# Mutating a minibinder against a Trueperella pyogenes glycosyltransferase

Our target is a glycosyltransferase family 2 protein from Trueperella pyogenes.

Target sequence: MVDISIIVPVFQRKDIASQFFQSLRETLTPASNTQIIIIDDGSPLETSTFLRKETGRLKELGLTIELVSHDTNLGCGMSLNDGLHRVEGEAIVFADSDLILVPGWHNH

Starting binder: RFLIIIMRNGDRFRVRMLAQNPKKEGYMYIVHRATLERKGDKIKLISLRIFGEDGSEIPPSEEEYEEIAEILKELVRAILQ

Every structure and outcome here is computed rather than measured, and real binding may differ.

## Trial 1: R1K

We begin with R1K, and the result is a large predicted loss. The binder's Arg1 lies against the target's Asp98 and hydrogen-bonds to its backbone. Lysine keeps the positive charge, yet the variant cannot be placed reliably, and the contacts do not tell us why. The starting design remains our template, the best so far.

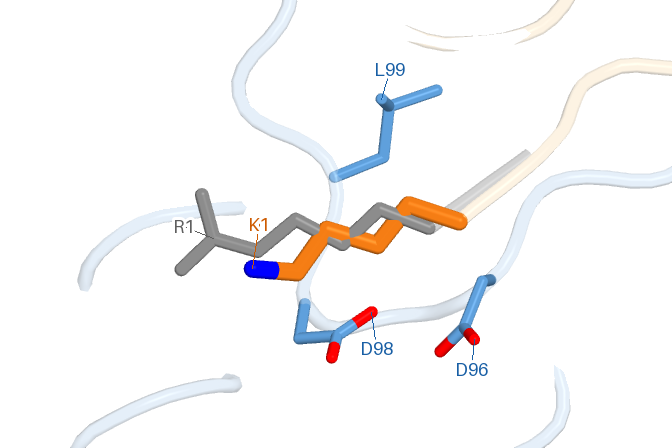
R1K near the target's Asp96, Asp98 and Leu99, with the old side chain gray, the new one orange and target residues blue. Only one of the repeated predictions is pictured each time, with dashes for its possible hydrogen bonds; the description keeps to bonds found in a majority of the models.

## Trial 2: L3Y+Q20L

L3Y+Q20L is predicted to bind far more weakly. Leu3, on the binder's first strand, nestles among the target's Val93, Ala95, Leu99 and Trp105, while binder Gln20 hydrogen-bonds to the backbone of target Ile100. Tyrosine may crowd that hydrophobic patch, and a leucine side chain cannot hydrogen-bond. Either could explain why no dependable complex emerges.

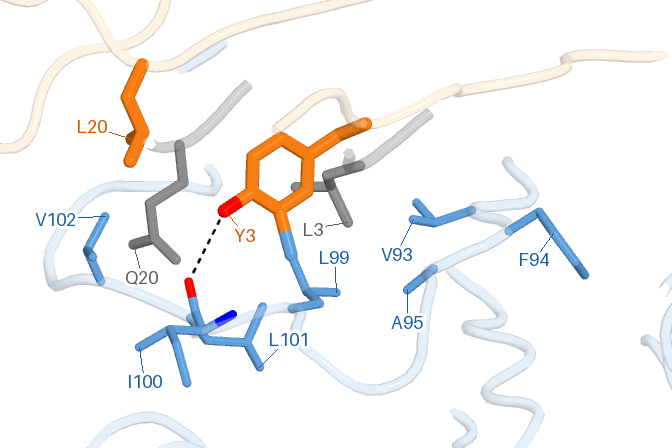
L3Y+Q20L with target residues including Val93, Ala95, Leu99 and Ile100.

## Trial 3: I79Y

I79Y is computed to be strongly unfavorable. From the binder's helix, Ile79 rests against the target's Leu84 and Ile92. With tyrosine the binding mode becomes uncertain, perhaps because a long ring with a polar tip fits these aliphatic neighbors poorly.

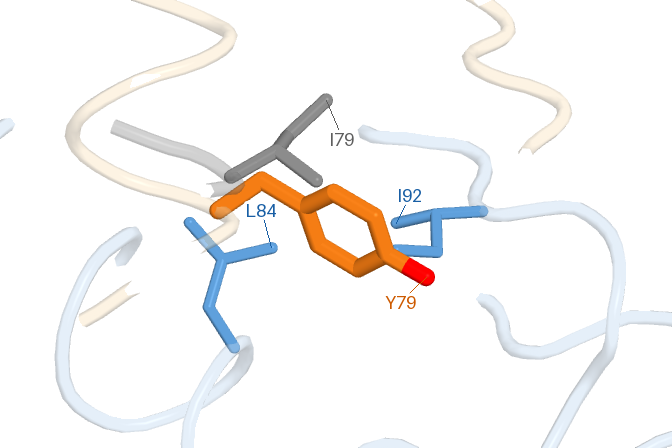
I79Y beside the target's Leu84 and Ile92.

## Trial 4: Q20M+M28F

Next comes Q20M+M28F, predicted to be severely damaging, with no trustworthy placement. Methionine removes the amide that binder Gln20 offers to target Ile100. Phenylalanine puts a rigid ring where the flexible Met28, on the binder's third strand, meets target Val102. We cannot separate the two effects, and the template stands.

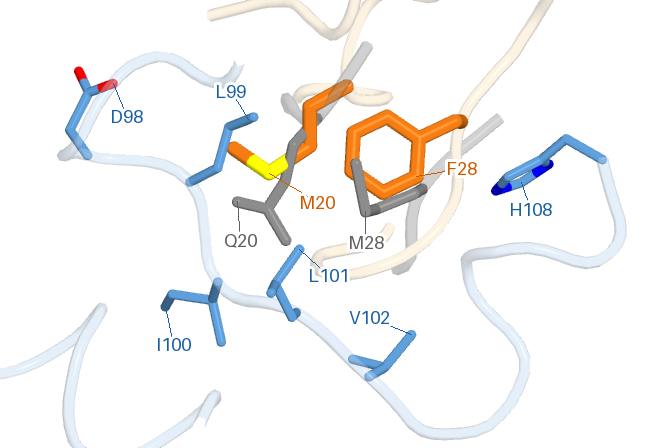
Q20M+M28F with target residues including Ile100, Leu101 and Val102.

## Trial 5: M7R+E74S

With M7R+E74S, the binder is predicted to bind more tightly. Its Met7 only grazes the target's Glu90 and Ala91, whereas Arg7 lies against Ala91 and hydrogen-bonds to the backbone of target His106 and His108. Binder Ile5 also reaches His108.

Position 74, in the binder's helix, has no lasting target contact before or after. Arginine's long reach and hydrogen-bond donors are thus the likelier cause, though neither mutation is tested alone. Both enter the template.

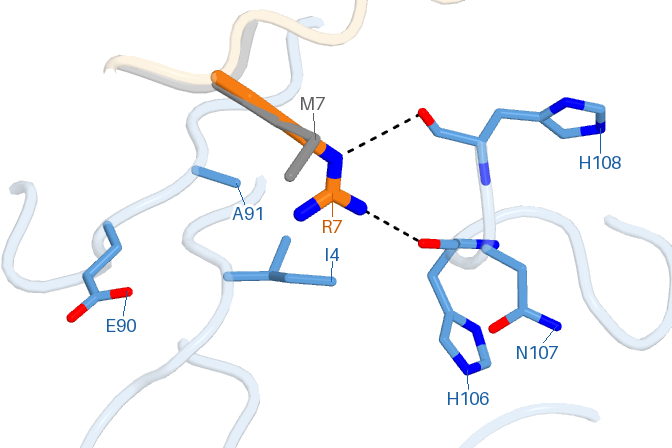
M7R with target residues including Glu90, Ala91, His106 and His108.

## Trial 6: R1K+L3M+I6E+L18I

R1K+L3M+I6E+L18I brings a large predicted loss and no credible pose. Binder Ile6 pairs its backbone with target Ile92 and leans on Phe94, an awkward setting for glutamate's charge. Met3 and Ile18 reshape binder side chains that touch the hydrophobic patch and target His108, respectively. R1K has already fared badly alone, so we learn little about the others.

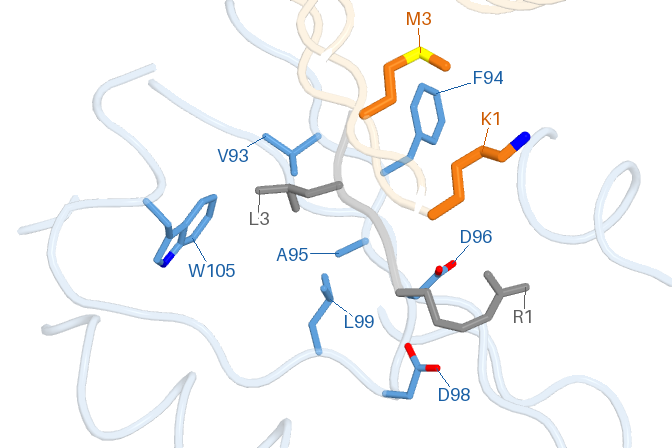
R1K and L3M laid onto the template's pose, near target residues including Val93, Asp98 and Trp105.

## Trial 7: Q20N+I30V

Q20N+I30V is predicted to bind much more weakly, and its position on the target is unresolved. Asparagine keeps the amide of binder Gln20 but is one carbon shorter, so it may fall short of the target's Ile100 backbone. Binder Ile30 only brushes target His108, which makes its trimming the lesser suspect.

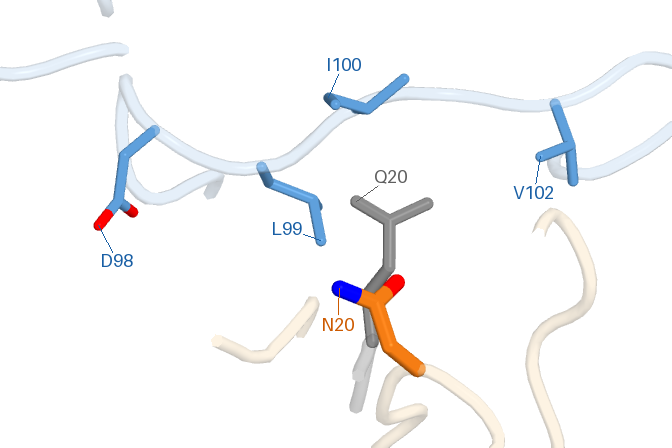
Q20N near the target's Asp98, Leu99, Ile100 and Val102.

## Trial 8: I4V+I5M+I6Y+R7N

I4V+I5M+I6Y+R7N is computed to be highly unfavorable. In the template, binder Ile4 and Ile6 pair with the target's strand at Phe94 and Ile92, Ile5 covers target Val93, and Arg7 reaches the target's C-terminal backbone. Isoleucine suits strands, and asparagine lacks arginine's length. With so much rewritten and no reliable complex, we cannot single out a cause.

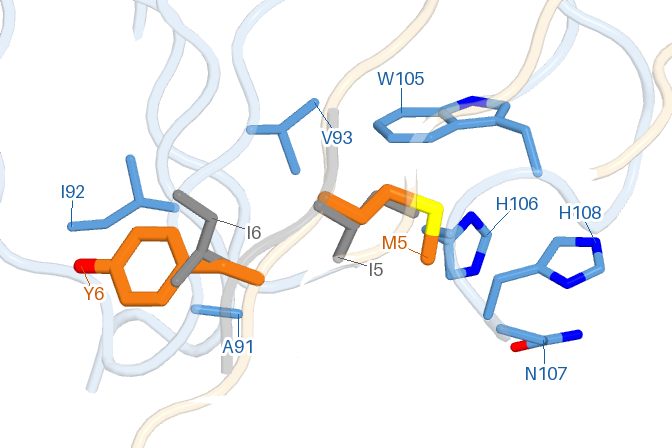
I5M and I6Y laid onto the template's pose, near target residues including Ile92, Val93 and His108.

## Trial 9: R1K

Now R1K goes into the template carrying Arg7, and the predicted loss is again large. Here binder Arg1 touches target Asp98 without the hydrogen bond, yet lysine still leaves the pose uncertain. Losing that bond is therefore unlikely to be the whole explanation.

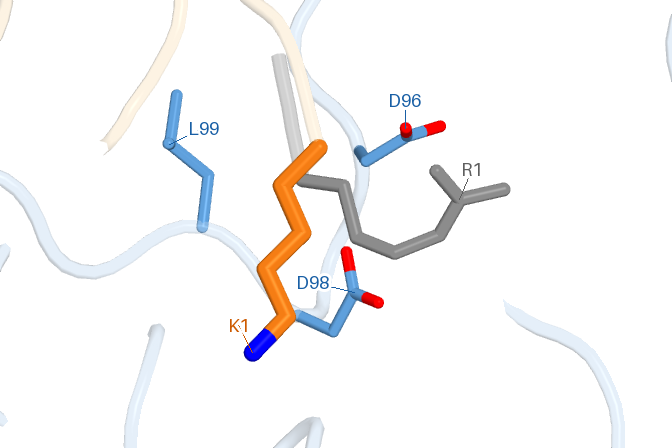
R1K beside the target's Asp96, Asp98 and Leu99.

## Trial 10: L3A+I5M+M28F+L75Y

L3A+I5M+M28F+L75Y is predicted to be very damaging, with no convincing complex. Alanine would leave a gap where binder Leu3 fills the hydrophobic patch. The other mutations alter the binder's nonpolar contacts with target Val93, Val102 and Phe94, respectively. Any of them could contribute, and none is kept.

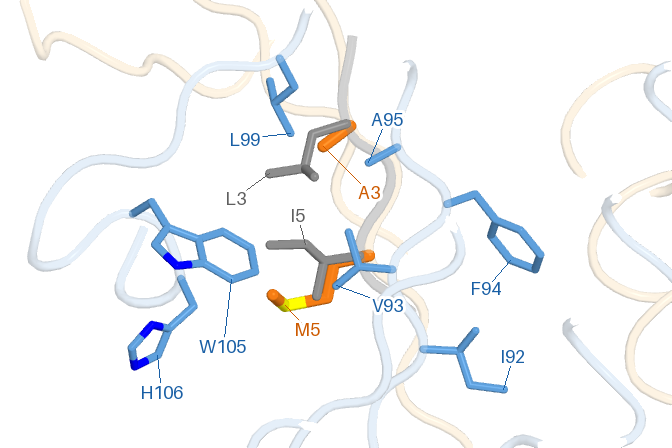
L3A and I5M with target residues including Val93, Ala95, Leu99 and Trp105.

## Trial 11: R16P

R16P gives us a predicted gain. On the binder's second strand, both arginine and proline touch target His108. The new contacts appear elsewhere: binder Ile6 adds side-chain contact with target Ile92, and binder Met28 reaches target Leu101. Proline restricts the backbone, which may help the sheet settle against the target. Pro16 joins the template.

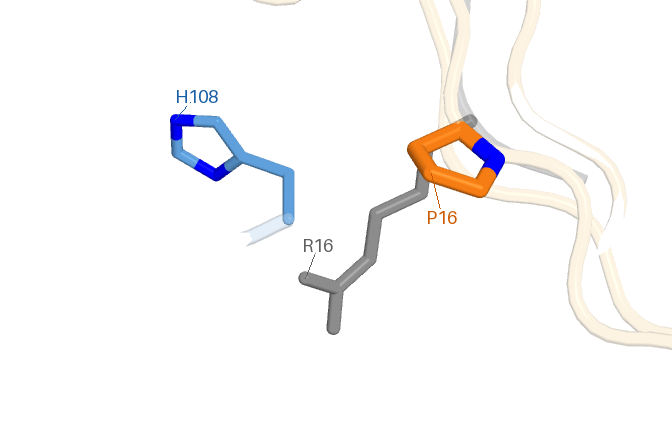
R16P beside the target's His108.

## Trial 12: R1G

R1G is predicted to be advantageous. In this template, binder Arg1 has a salt bridge to target Asp98, along with close contact and a hydrogen bond to its backbone. Gly1 gives these up and hydrogen-bonds to Asp98 through its own backbone.

So the salt bridge looks dispensable. Glycine may let the chain end sit more comfortably, though the contacts leave open why lysine fares so much worse than arginine. We carry Gly1 forward.

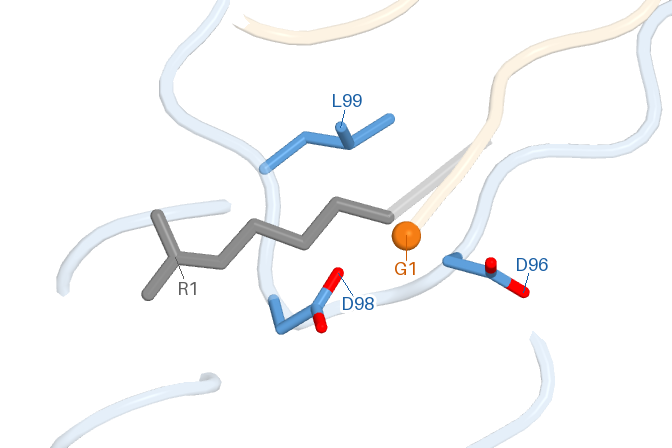
R1G near the target's Asp96, Asp98 and Leu99.

## Trial 13: V15I+M17Q+I30V+R33E

V15I+M17Q+I30V+R33E is computed to be favorable. Binder positions 15 and 17 have no persistent target contact either way, while Val30 and Glu33 both draw back from target His108. Meanwhile, binder Leu3 picks up target Leu101.

The benefit may be indirect, through the binder's own sheet, and we cannot credit any one mutation. All enter the template. Notice that I30V is acceptable here, which adds suspicion to Q20N in trial 7.

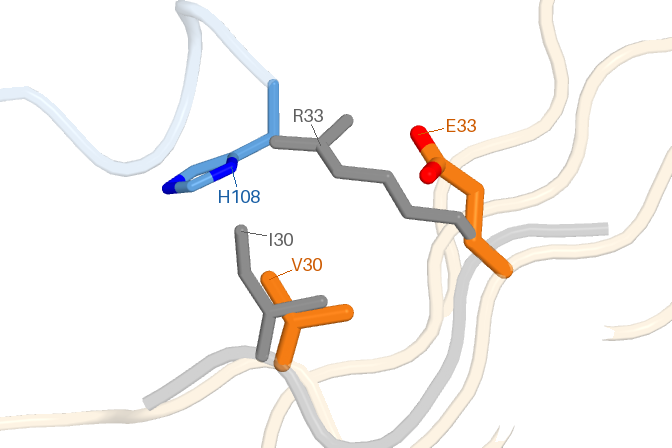
I30V and R33E near the target's His108.

## Trial 14: M28F

On its own, M28F is predicted to bind more weakly. Like the methionine, binder Phe28 touches the target's Leu99, Leu101 and Val102. Binder Gln20 gains target Leu99, but binder Leu3 loses target Val93 and Leu101. The stiff ring may be disturbing the packing around it, so Met28 stays.

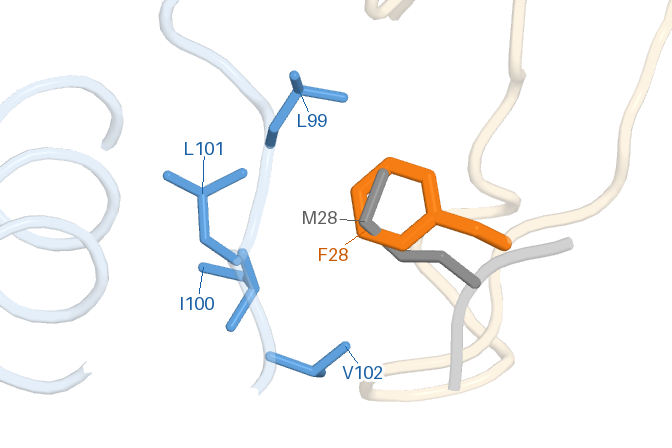
M28F against the target's Leu99, Ile100, Leu101 and Val102.

## Trial 15: I5Y

For I5Y we see a large predicted loss. Binder Tyr5 keeps isoleucine's contact with target Val93, adds Trp105, His106 and His108, and hydrogen-bonds to the Trp105 backbone. But binder Leu3 loses target Val93 and Leu101, and binder Arg7 loses its bond to target His106. The bulky ring seems to make its contacts at its neighbors' expense, and we keep Ile5.

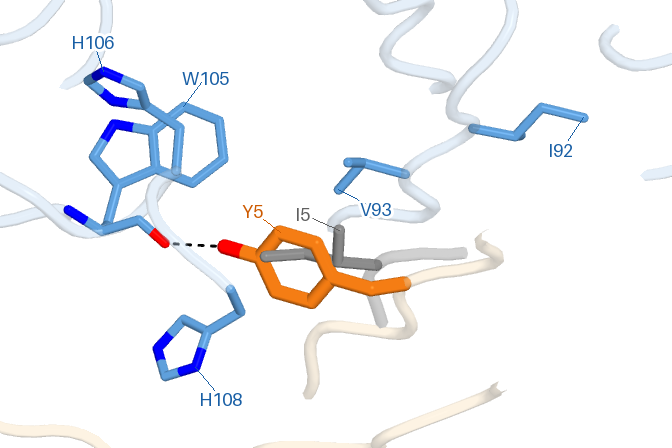
I5Y among the target's Ile92, Val93, Trp105, His106 and His108.

## Trial 16: L3M+I5V+L18V+I79V

L3M+I5V+L18V+I79V is predicted to bind far more weakly and cannot be positioned with confidence. The valines shorten binder side chains that touch the target's Val93, His108 and Ile92, respectively, and Met3 replaces a branched leucine in the hydrophobic patch. Everything stays nonpolar, so size and shape probably matter as well.

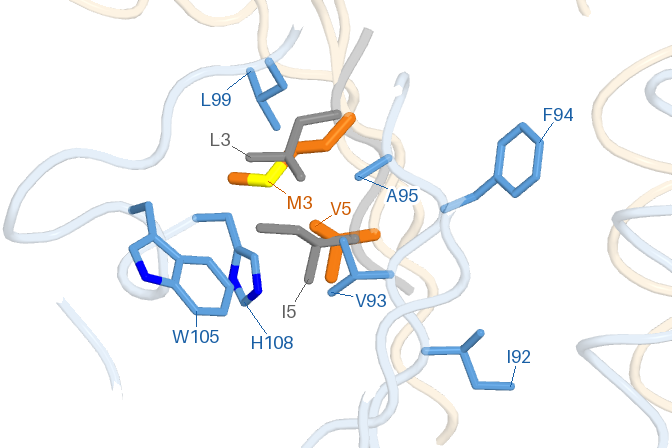
L3M and I5V with target residues including Val93, Ala95, Leu99 and Trp105.

## Trial 17: F2L

F2L is predicted to be tolerated, with essentially no change. Binder residue 2 holds target Asp96 through backbone hydrogen bonds, which leucine makes just as phenylalanine does. Binder Leu3 loses target Val93 here too, so that loss alone need not be costly. The template keeps Phe2.

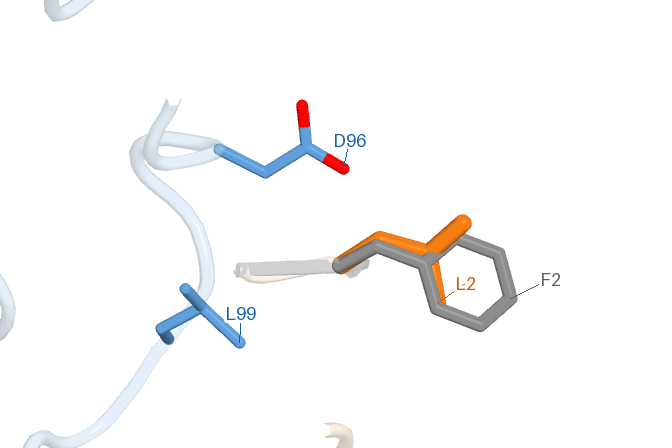
F2L beside the target's Asp96 and Leu99.

## Trial 18: P16I

P16I is computed to be strongly unfavorable. Binder Ile16 still touches target His108, but binder Leu3 and Met28 both lose target Leu101, and binder Phe2 trades a hydrogen bond to target Asp96 for nonbonded contact. Since arginine, proline and isoleucine all reach His108, proline's advantage probably lies in how it shapes the backbone.

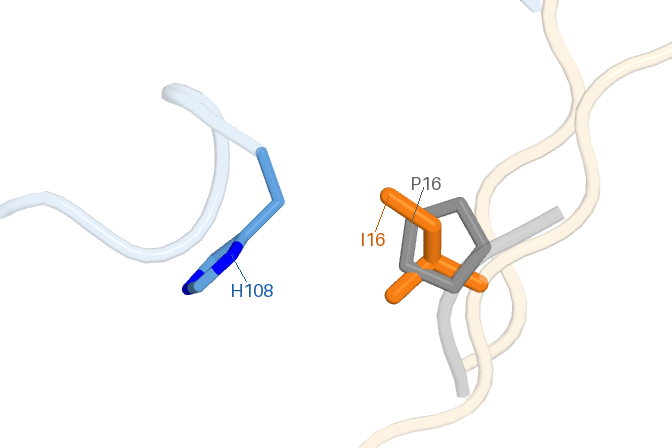
P16I beside the target's His108.

## The final design and what the target wants

The best design is the template from trial 13, carrying R1G+M7R+V15I+R16P+M17Q+I30V+R33E+E74S. It is predicted to bind far more tightly than the starting binder, with a confidently modelled interface.

Final binder: GFLIIIRRNGDRFRIPQLAQNPKKEGYMYVVHEATLERKGDKIKLISLRIFGEDGSEIPPSEEEYEEIAEILKSLVRAILQ

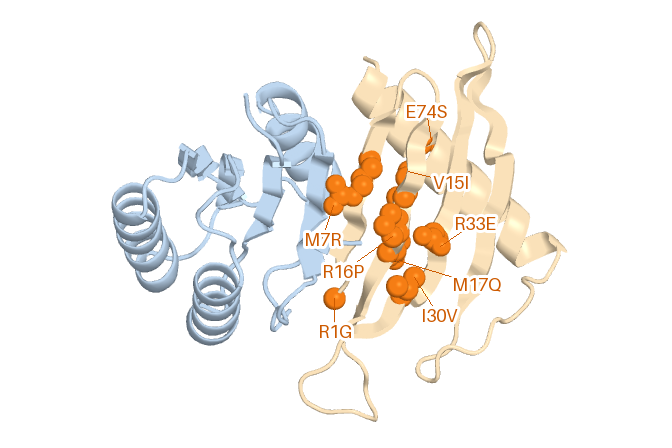
The final complex, with the target pale blue, the binder pale orange and side chains that differ from the start as orange spheres.

The predictions favor a binder that extends the target's sheet, with the backbones of binder residues 2, 4 and 6 pairing to target Asp96, Phe94 and Ile92. Around that pairing they favor medium-sized nonpolar side chains. Binder Leu3 fills the patch of target Val93, Ala95, Leu99, Leu101 and Trp105, flanked by binder Ile5 and Met28. The binder's Ile4, Ile6, Leu75 and Ile79 cover the target's Phe94 and Ile92.

At the edges, the favored polar contacts go to the target's backbone: binder Arg7 to His106 and His108, and binder Gln20 to Ile100, though neither position is varied alone. Glycine is preferred at binder position 1, beside target Asp98, and proline at 16, which joins binder Leu18 against target His108. Position 2 accepts leucine or phenylalanine.

The predictions argue against lysine at binder position 1, isoleucine at 16, and aromatic rings at 5, 28 and 79. Extra contacts from a larger side chain appear to help little when the surrounding residues lose theirs.